# A helical minibinder against a bacterial DUF1905 protein

The starting design is a three-helix minibinder of 75 residues that lays its first helix across its target, a bacterial DUF1905 domain-containing protein.

Target sequence: MVFTFTAPLWLWNGKGAWHFVTLPQDESSIIRMAVPRRGWGSVRVKARVGEAVWSTSIFPDSKAGAYLLPVKAEIRNAEGLAVGEPVTVTLSLDL

Starting design: SAEEILQEVYEDLQVQGPIILKNDPGITQEQIKEKLRKLAYNYLRDEGKESYLTDDIKNEIQKIIDAVVEALEGQ

Predicted structure:
């Protein structure tokens, strides 16, 4: 299954300067229902932002009721992404 | 291989630790460690790799958990 969405890049101000994009609620709910286990553990994905394509995971965030996509510095630098910027993401899941 | 499994566990827990802490800033180090241990064992179960949970691998997983928690504390 394939999802395309736009969401802002945000920074958690904790240790390690983690950067995330939060999947919208509808996409998160579809994924949560499609995985073998509801709301537990990470899900393997292939992500695309602009020209960058990489394999990673999305992680459930129970407080947000959504999945988070970590966006590592390599991708942010290659695509010129900045905190607060809307990012268009395509995710491919092999569920 | 056991080395590949431990690397996958490490990569996953590195992201899980920050998410746990951001959602419960008052959580204790021991509580984070317990949550990470459960996640690591669930990961192996979901990948069909429970047979890898020898005492040696459990010890290596504990070392990974300790390292992830230490990085969160800025030790």

Binder residues V15, Q16, P18, I19, L21 and K22 cover a largely aromatic surface formed by the target's W10, W12, W18, F20, F59 and L68. Binder D12 hydrogen-bonds to target S42, while binder K22 and N23 meet target D61 through a salt bridge and a hydrogen bond, respectively.

All structures and binding outcomes here are computational estimates, and none has been measured. Mutations are always in the binder, and each variant is compared with the reference, the best design up to that point.

## Helix 1 and the aromatic surface

What happens with P to V at position 18, in helix 1?

Binding is predicted to improve greatly. Valine keeps proline's contacts with target W12 and W18 and also reaches F20. Binder L13, Q14 and L72 gain contacts with target W40, W18 and W12, respectively. Valine may fill the aromatic cluster better, and it restores a backbone NH that proline cannot offer the helix. This variant becomes the reference.

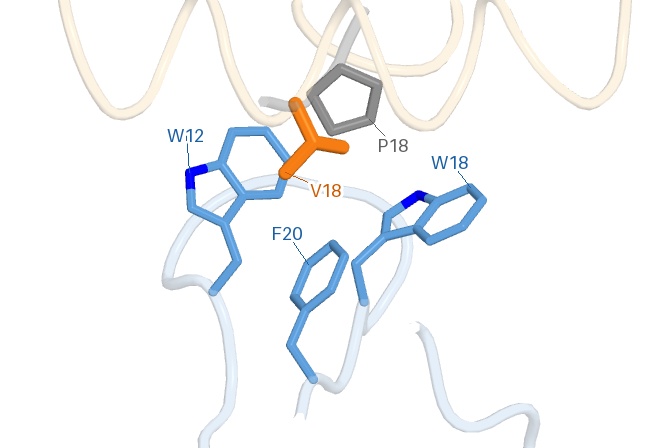
P to V at position 18, with the old side chain gray, the new one orange and target W12, W18 and F20 blue. Dashes in these pictures mark polar contacts in a single prediction; the text counts only contacts that most of the models share.

## Helices 1 and 2 around target W40 and F59

How does the binder fare with Q to F at position 14, Q to V at 16, Y to E at 43 and R to Y at 45?

Together they are predicted to impair binding severely. In helix 1, position 14 still touches target W18, and position 16 target W40 and F59. In helix 2, position 43 stays against target W40, while 45 has no lasting partner before or after. Glutamate may be a poor neighbour for that tryptophan, but the contacts single out no cause.

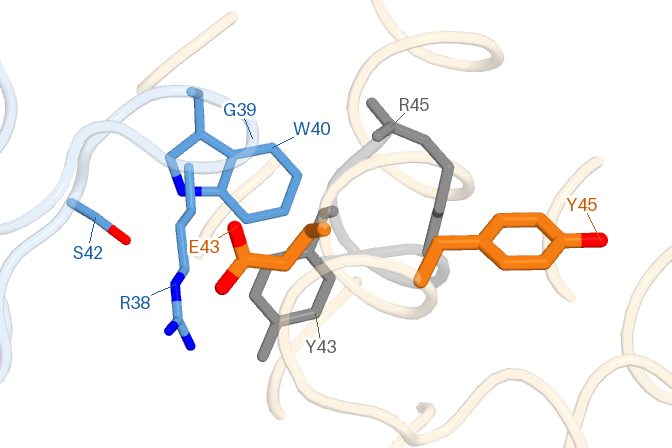
Y to E at position 43 and R to Y at 45, with target R38, G39, W40 and S42.

What about Y to A at position 43 alone?

Predicted binding hardly moves, so the reference stands. Alanine keeps the contact with target W40 and adds G39, while binder A40 replaces binder L39 against the tryptophan. The large tyrosine ring appears dispensable.

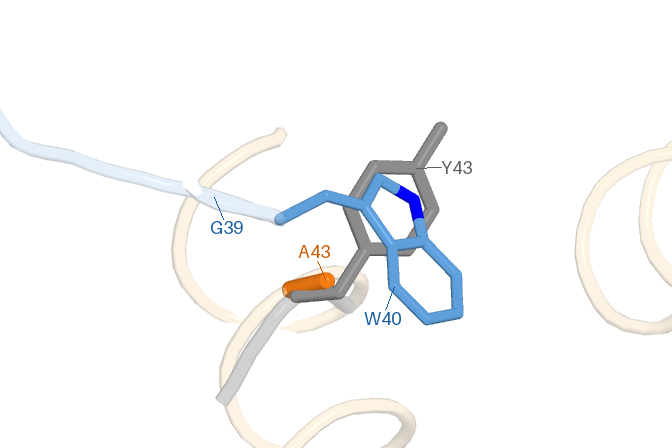
Y to A at position 43, beside target G39 and W40.

Does Q to Y at position 16 make a difference?

Binding is expected to stay about the same, and the variant is set aside. Glutamine rests against target W40 and F59, whereas tyrosine lies against S42, F59 and P60 and hydrogen-bonds to the S42 backbone. A new hydrogen bond need not bring a gain, since its partners must first give up water.

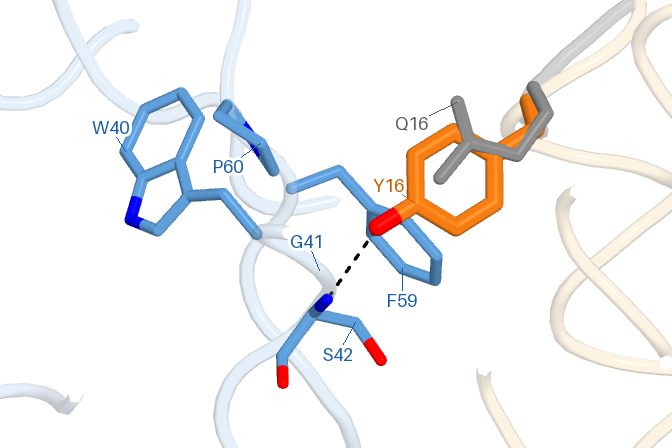
Q to Y at position 16, with target W40, G41, S42, F59 and P60.

What follows from V to M at position 15?

This mutation is predicted to impair binding greatly, so valine stays. Methionine retains the contacts with target W18, F20 and F59 and extends to P70. Its long, flexible chain may fit poorly in a space that suits a compact one, even though both are hydrophobic.

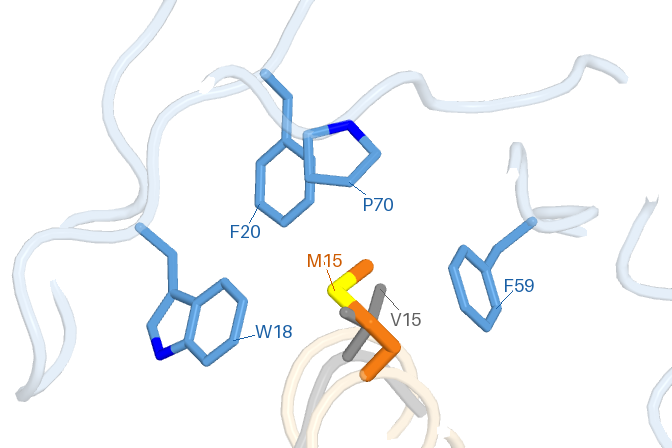
V to M at position 15, among target W18, F20, F59 and P70.

## Helix 3 and the target's W12 to W18 loop

What does E to M at position 73 do?

It is predicted to improve binding and joins the reference. Both side chains, near the end of helix 3, only graze target K15, so the contacts do not explain the gain.

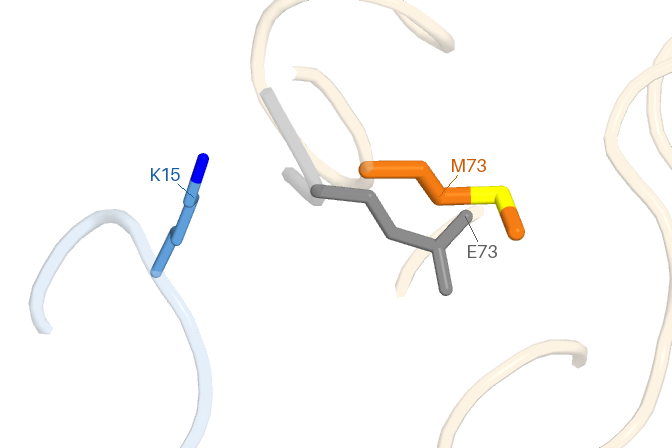
E to M at position 73, near target K15.

How do V to A at position 18, K to M at 22, Y to R at 43 and A to M at 71 work together?

The set is predicted to impair binding and is dropped. Alanine no longer reaches target F20, and binder M22 stays against target W10 and W12 but cannot form lysine's salt bridge to D61. Binder R43 still meets target W40, binder M71 brushes target W18 as well as K15, and binder L72 leaves target W12. The lost packing and charge pairing are plausible causes, though neither is isolated.

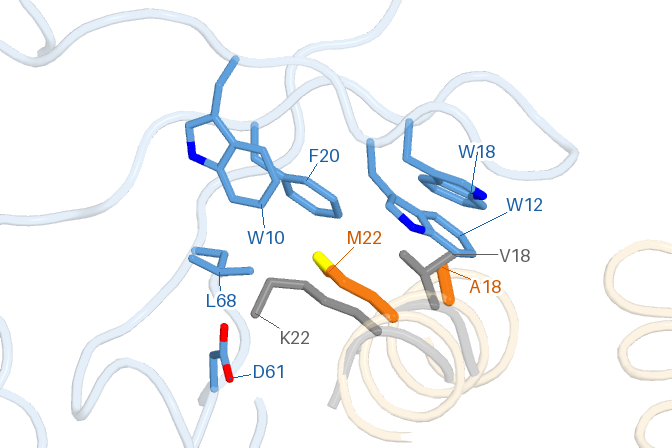
K to M at position 22 and V to A at 18, with target W10, W12, W18, F20, D61 and L68.

## The target's G39 to S42 loop and nearby strands

Does D to H at position 12 matter?

On its own it leaves predicted binding essentially unchanged, and the reference keeps aspartate. Either residue reaches from helix 1 to touch target W40 and F59 and hydrogen-bond to S42, which suggests that the negative charge is unnecessary. Binder V15 also picks up target P70.

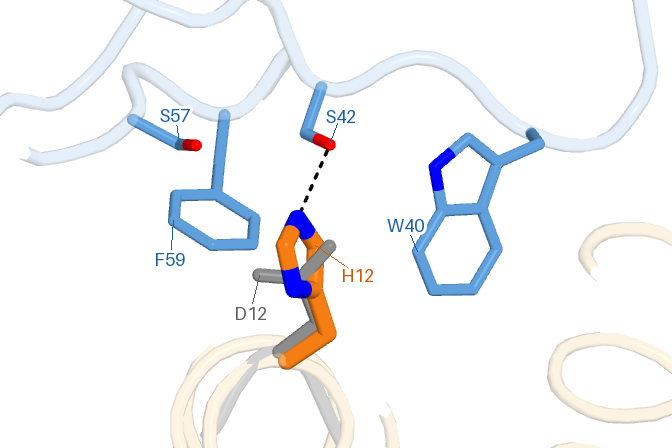
D to H at position 12, with target W40, S42, S57 and F59.

What comes of combining D to H at position 12, Q to Y at 16, Y to A at 43 and E to L at 47?

The combination is predicted to improve binding, and all four mutations enter the reference. Binder H12 keeps aspartate's contacts, while binder Y16 adds target P60 and hydrogen bonds to the backbone of W40 and S42. In helix 2, A43 and L47 both gain target G39, position 47 having had no stable partner. Binder E8 now touches and hydrogen-bonds to target W40, binder V15 trades target F20 for P70, and binder I19 loses target F59.

The first three mutations are each neutral alone, and the fourth is never tested separately. The gain could therefore come from the leucine or from a better joint fit around the loop, whose glycines leave its backbone accessible.

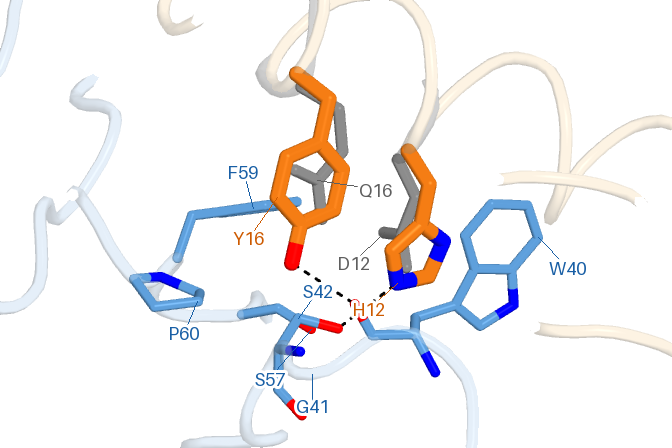
D to H at position 12 and Q to Y at 16, with target W40, G41, S42, S57, F59 and P60.

How does V to I at position 15 compare?

The two are predicted to bind about equally, and valine is retained. Both touch target W18, F59 and P70, although binder A43 loses target G39 in the variant. Isoleucine shares valine's branching close to the backbone, which may be why it is tolerated where methionine is not.

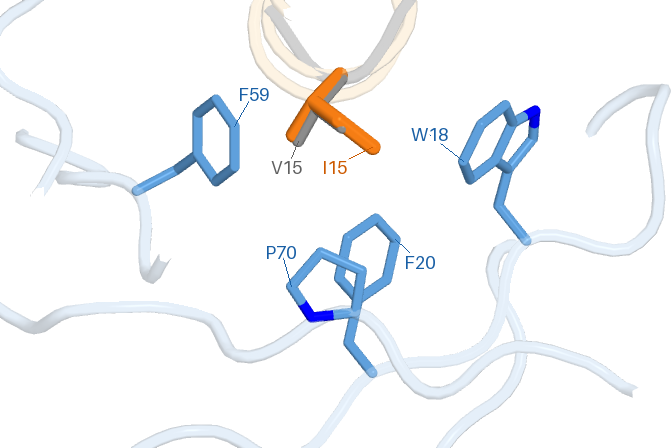
V to I at position 15, among target W18, F20, F59 and P70.

And E to T at position 8, earlier in helix 1?

No appreciable change in binding is predicted, so glutamate stays. Threonine still rests on target W40 but loses the hydrogen bond to it, suggesting that this bond contributes little.

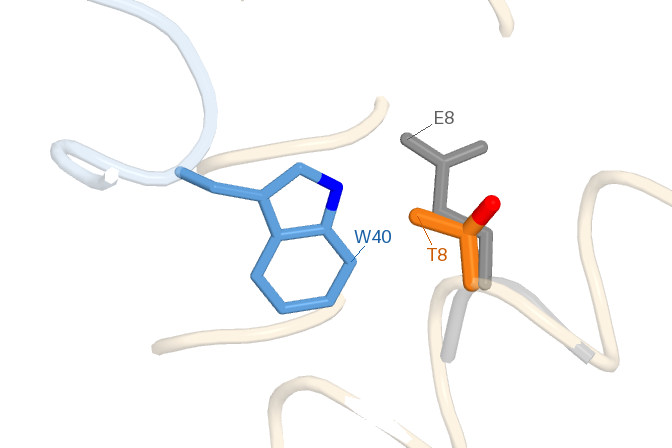
E to T at position 8, beside target W40.

What is the effect of V to S at position 15, I to N at 19, N to D at 23 and A to F at 43?

These mutations are predicted to impair binding severely, and the variant cannot be placed reliably on the target, so its contacts are unknown. In the reference, binder V15 meets target W18, F59 and P70, and binder I19 meets target D61 and L68. Binder N23 hydrogen-bonds with target D61 and K63, and binder A43 sits against target G39 and W40. Making hydrophobic positions polar, putting a negative charge by target D61 and adding bulk by the loop could each contribute. None is kept.

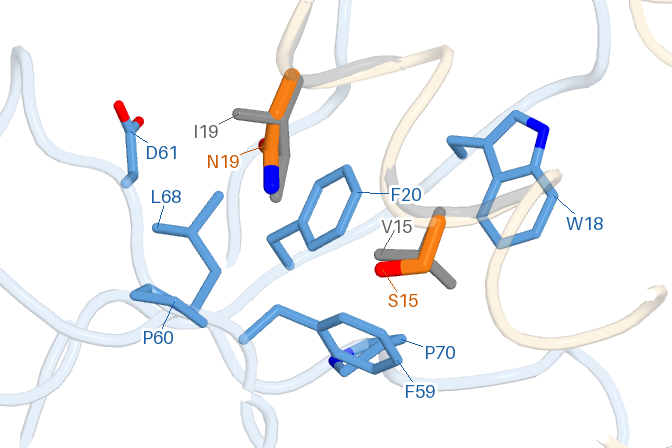
V to S at position 15 and I to N at 19, laid onto the reference's pose, with target W18, F20, F59, P60, D61, L68 and P70.

What changes with Y to F at position 16?

Predicted binding holds steady, and tyrosine remains. Without the hydroxyl, the hydrogen bonds to the backbone of target W40 and S42 disappear, but the ring keeps F59 and P60 and leans on W40. Those bonds seem dispensable, or else the added packing offsets their loss.

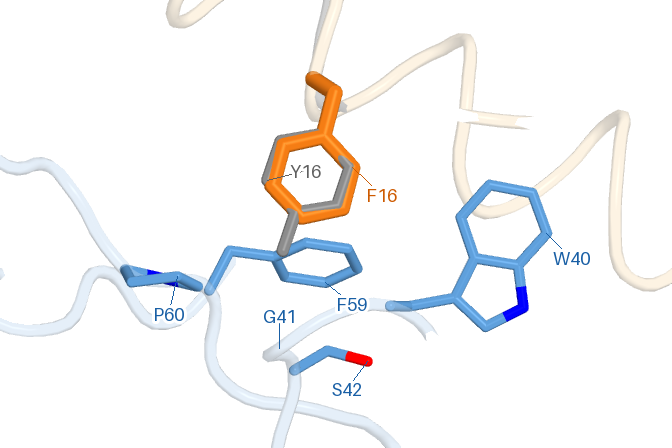
Y to F at position 16, with target W40, G41, S42, F59 and P60.

Where do H to S at position 12, L to F at 39, D to L at 46 and L to P at 47 lead?

They are predicted to impair binding and are not carried forward. Binder S12 still touches target W40 and F59 but loses the hydrogen bond to S42, while binder F39 stays on target W40. Binder L46 gives up aspartate's hydrogen bond to the target's G39 backbone and lies against R38 and G39. Binder P47 loses target G39 and may also distort helix 2. The cost cannot be assigned to any one mutation.

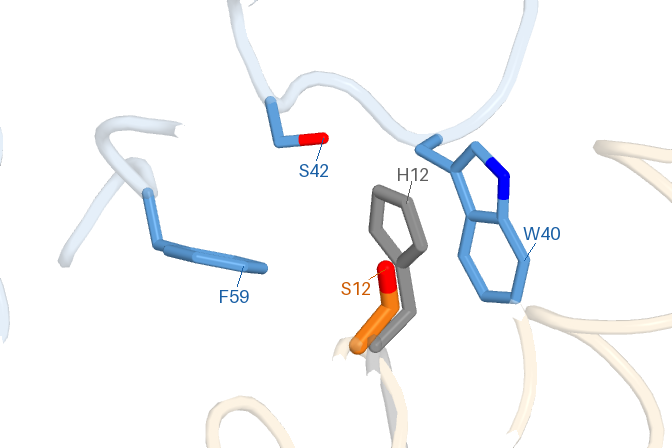
H to S at position 12, with target W40, S42 and F59.

## The interface edge along helices 2 and 3

Does A to Q at position 71 shift anything?

Binding is predicted to be much the same, so alanine stays. Either residue at this helix 3 position makes only glancing contact with target K15.

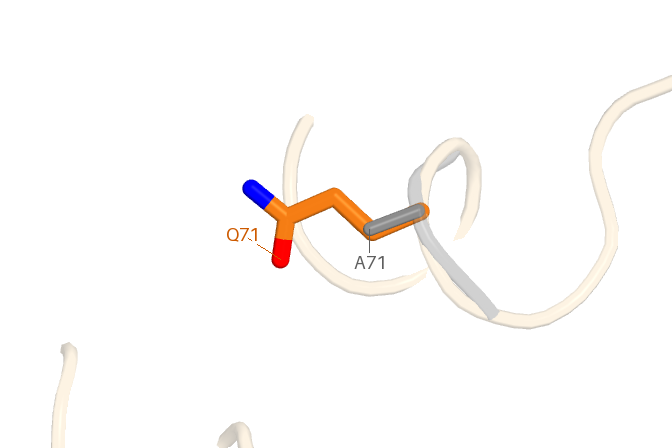
A to Q at position 71, with no target residue close enough to draw.

What about I to L at position 32, E to A at 34, L to M at 39 and D to N at 66?

Expected binding is level with the reference, which is retained. Positions 32 and 34 in helix 2 and 66 in helix 3 have no persistent target contact before or after. At position 39, methionine takes over leucine's hydrophobic contact with target W40.

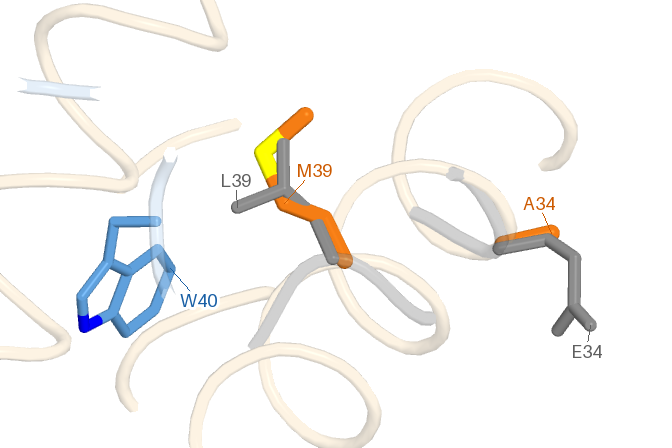
L to M at position 39 and E to A at 34, with target W40.

## The aromatic cluster around target F20

What results from V to F at position 18?

The mutation is predicted to impair binding, and valine is kept. Phenylalanine retains target W12, W18 and F20 and adds W10, but binder L72 loses target W12. The larger ring may crowd the cluster and disturb the neighbouring packing.

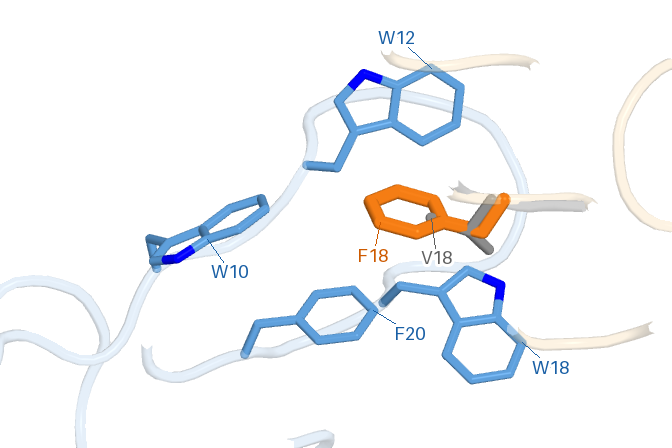
V to F at position 18, among target W10, W12, W18 and F20.

## The whole interface

The best design overall carries D to H at position 12, Q to Y at 16, P to V at 18, Y to A at 43, E to L at 47 and E to M at 73. Its interface is modelled with confidence, and it is predicted to bind far better than the start.

Final design: SAEEILQEVYEHLQVYGVIILKNDPGITQEQIKEKLRKLAYNALRDLGKESYLTDDIKNEIQKIIDAVVEALMGQ

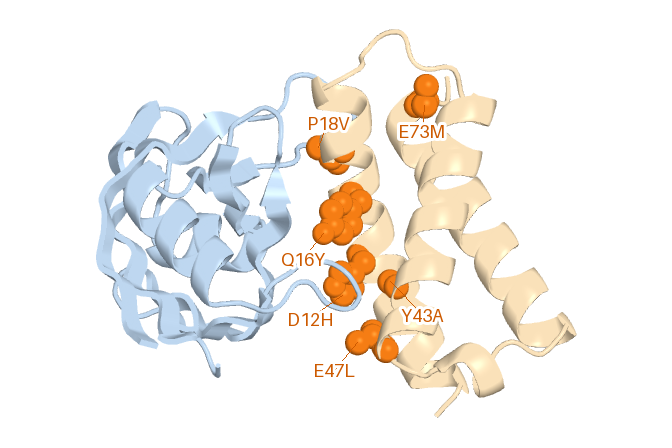
The final complex, with the target pale blue, the binder pale orange and side chains that differ from the start as orange spheres.

What does this target want from a binder?

The predictions favor a helix that presents compact, branched hydrophobic side chains to the target's aromatic surface: valine at binder position 18, and valine or isoleucine at 15. Binder I19 and L21 extend that packing, and binder K22 and N23 provide polar partners for target D61, though none of these four is tested alone.

Around the target's W40 loop, the favored binder combination is histidine at 12, an aromatic ring at 16, alanine at 43 and leucine at 47. Methionine at 73 is also favored, for reasons the contacts leave open.

The predictions argue against proline or phenylalanine at binder position 18 and methionine at 15. With less certainty, because the evidence comes from combined mutations, they discourage polar residues at 15 and 19, loss of the partners for target D61, glutamate at 43 and proline at 47. At the centre of this interface, a side chain's fit appears to matter more than how many target residues it reaches.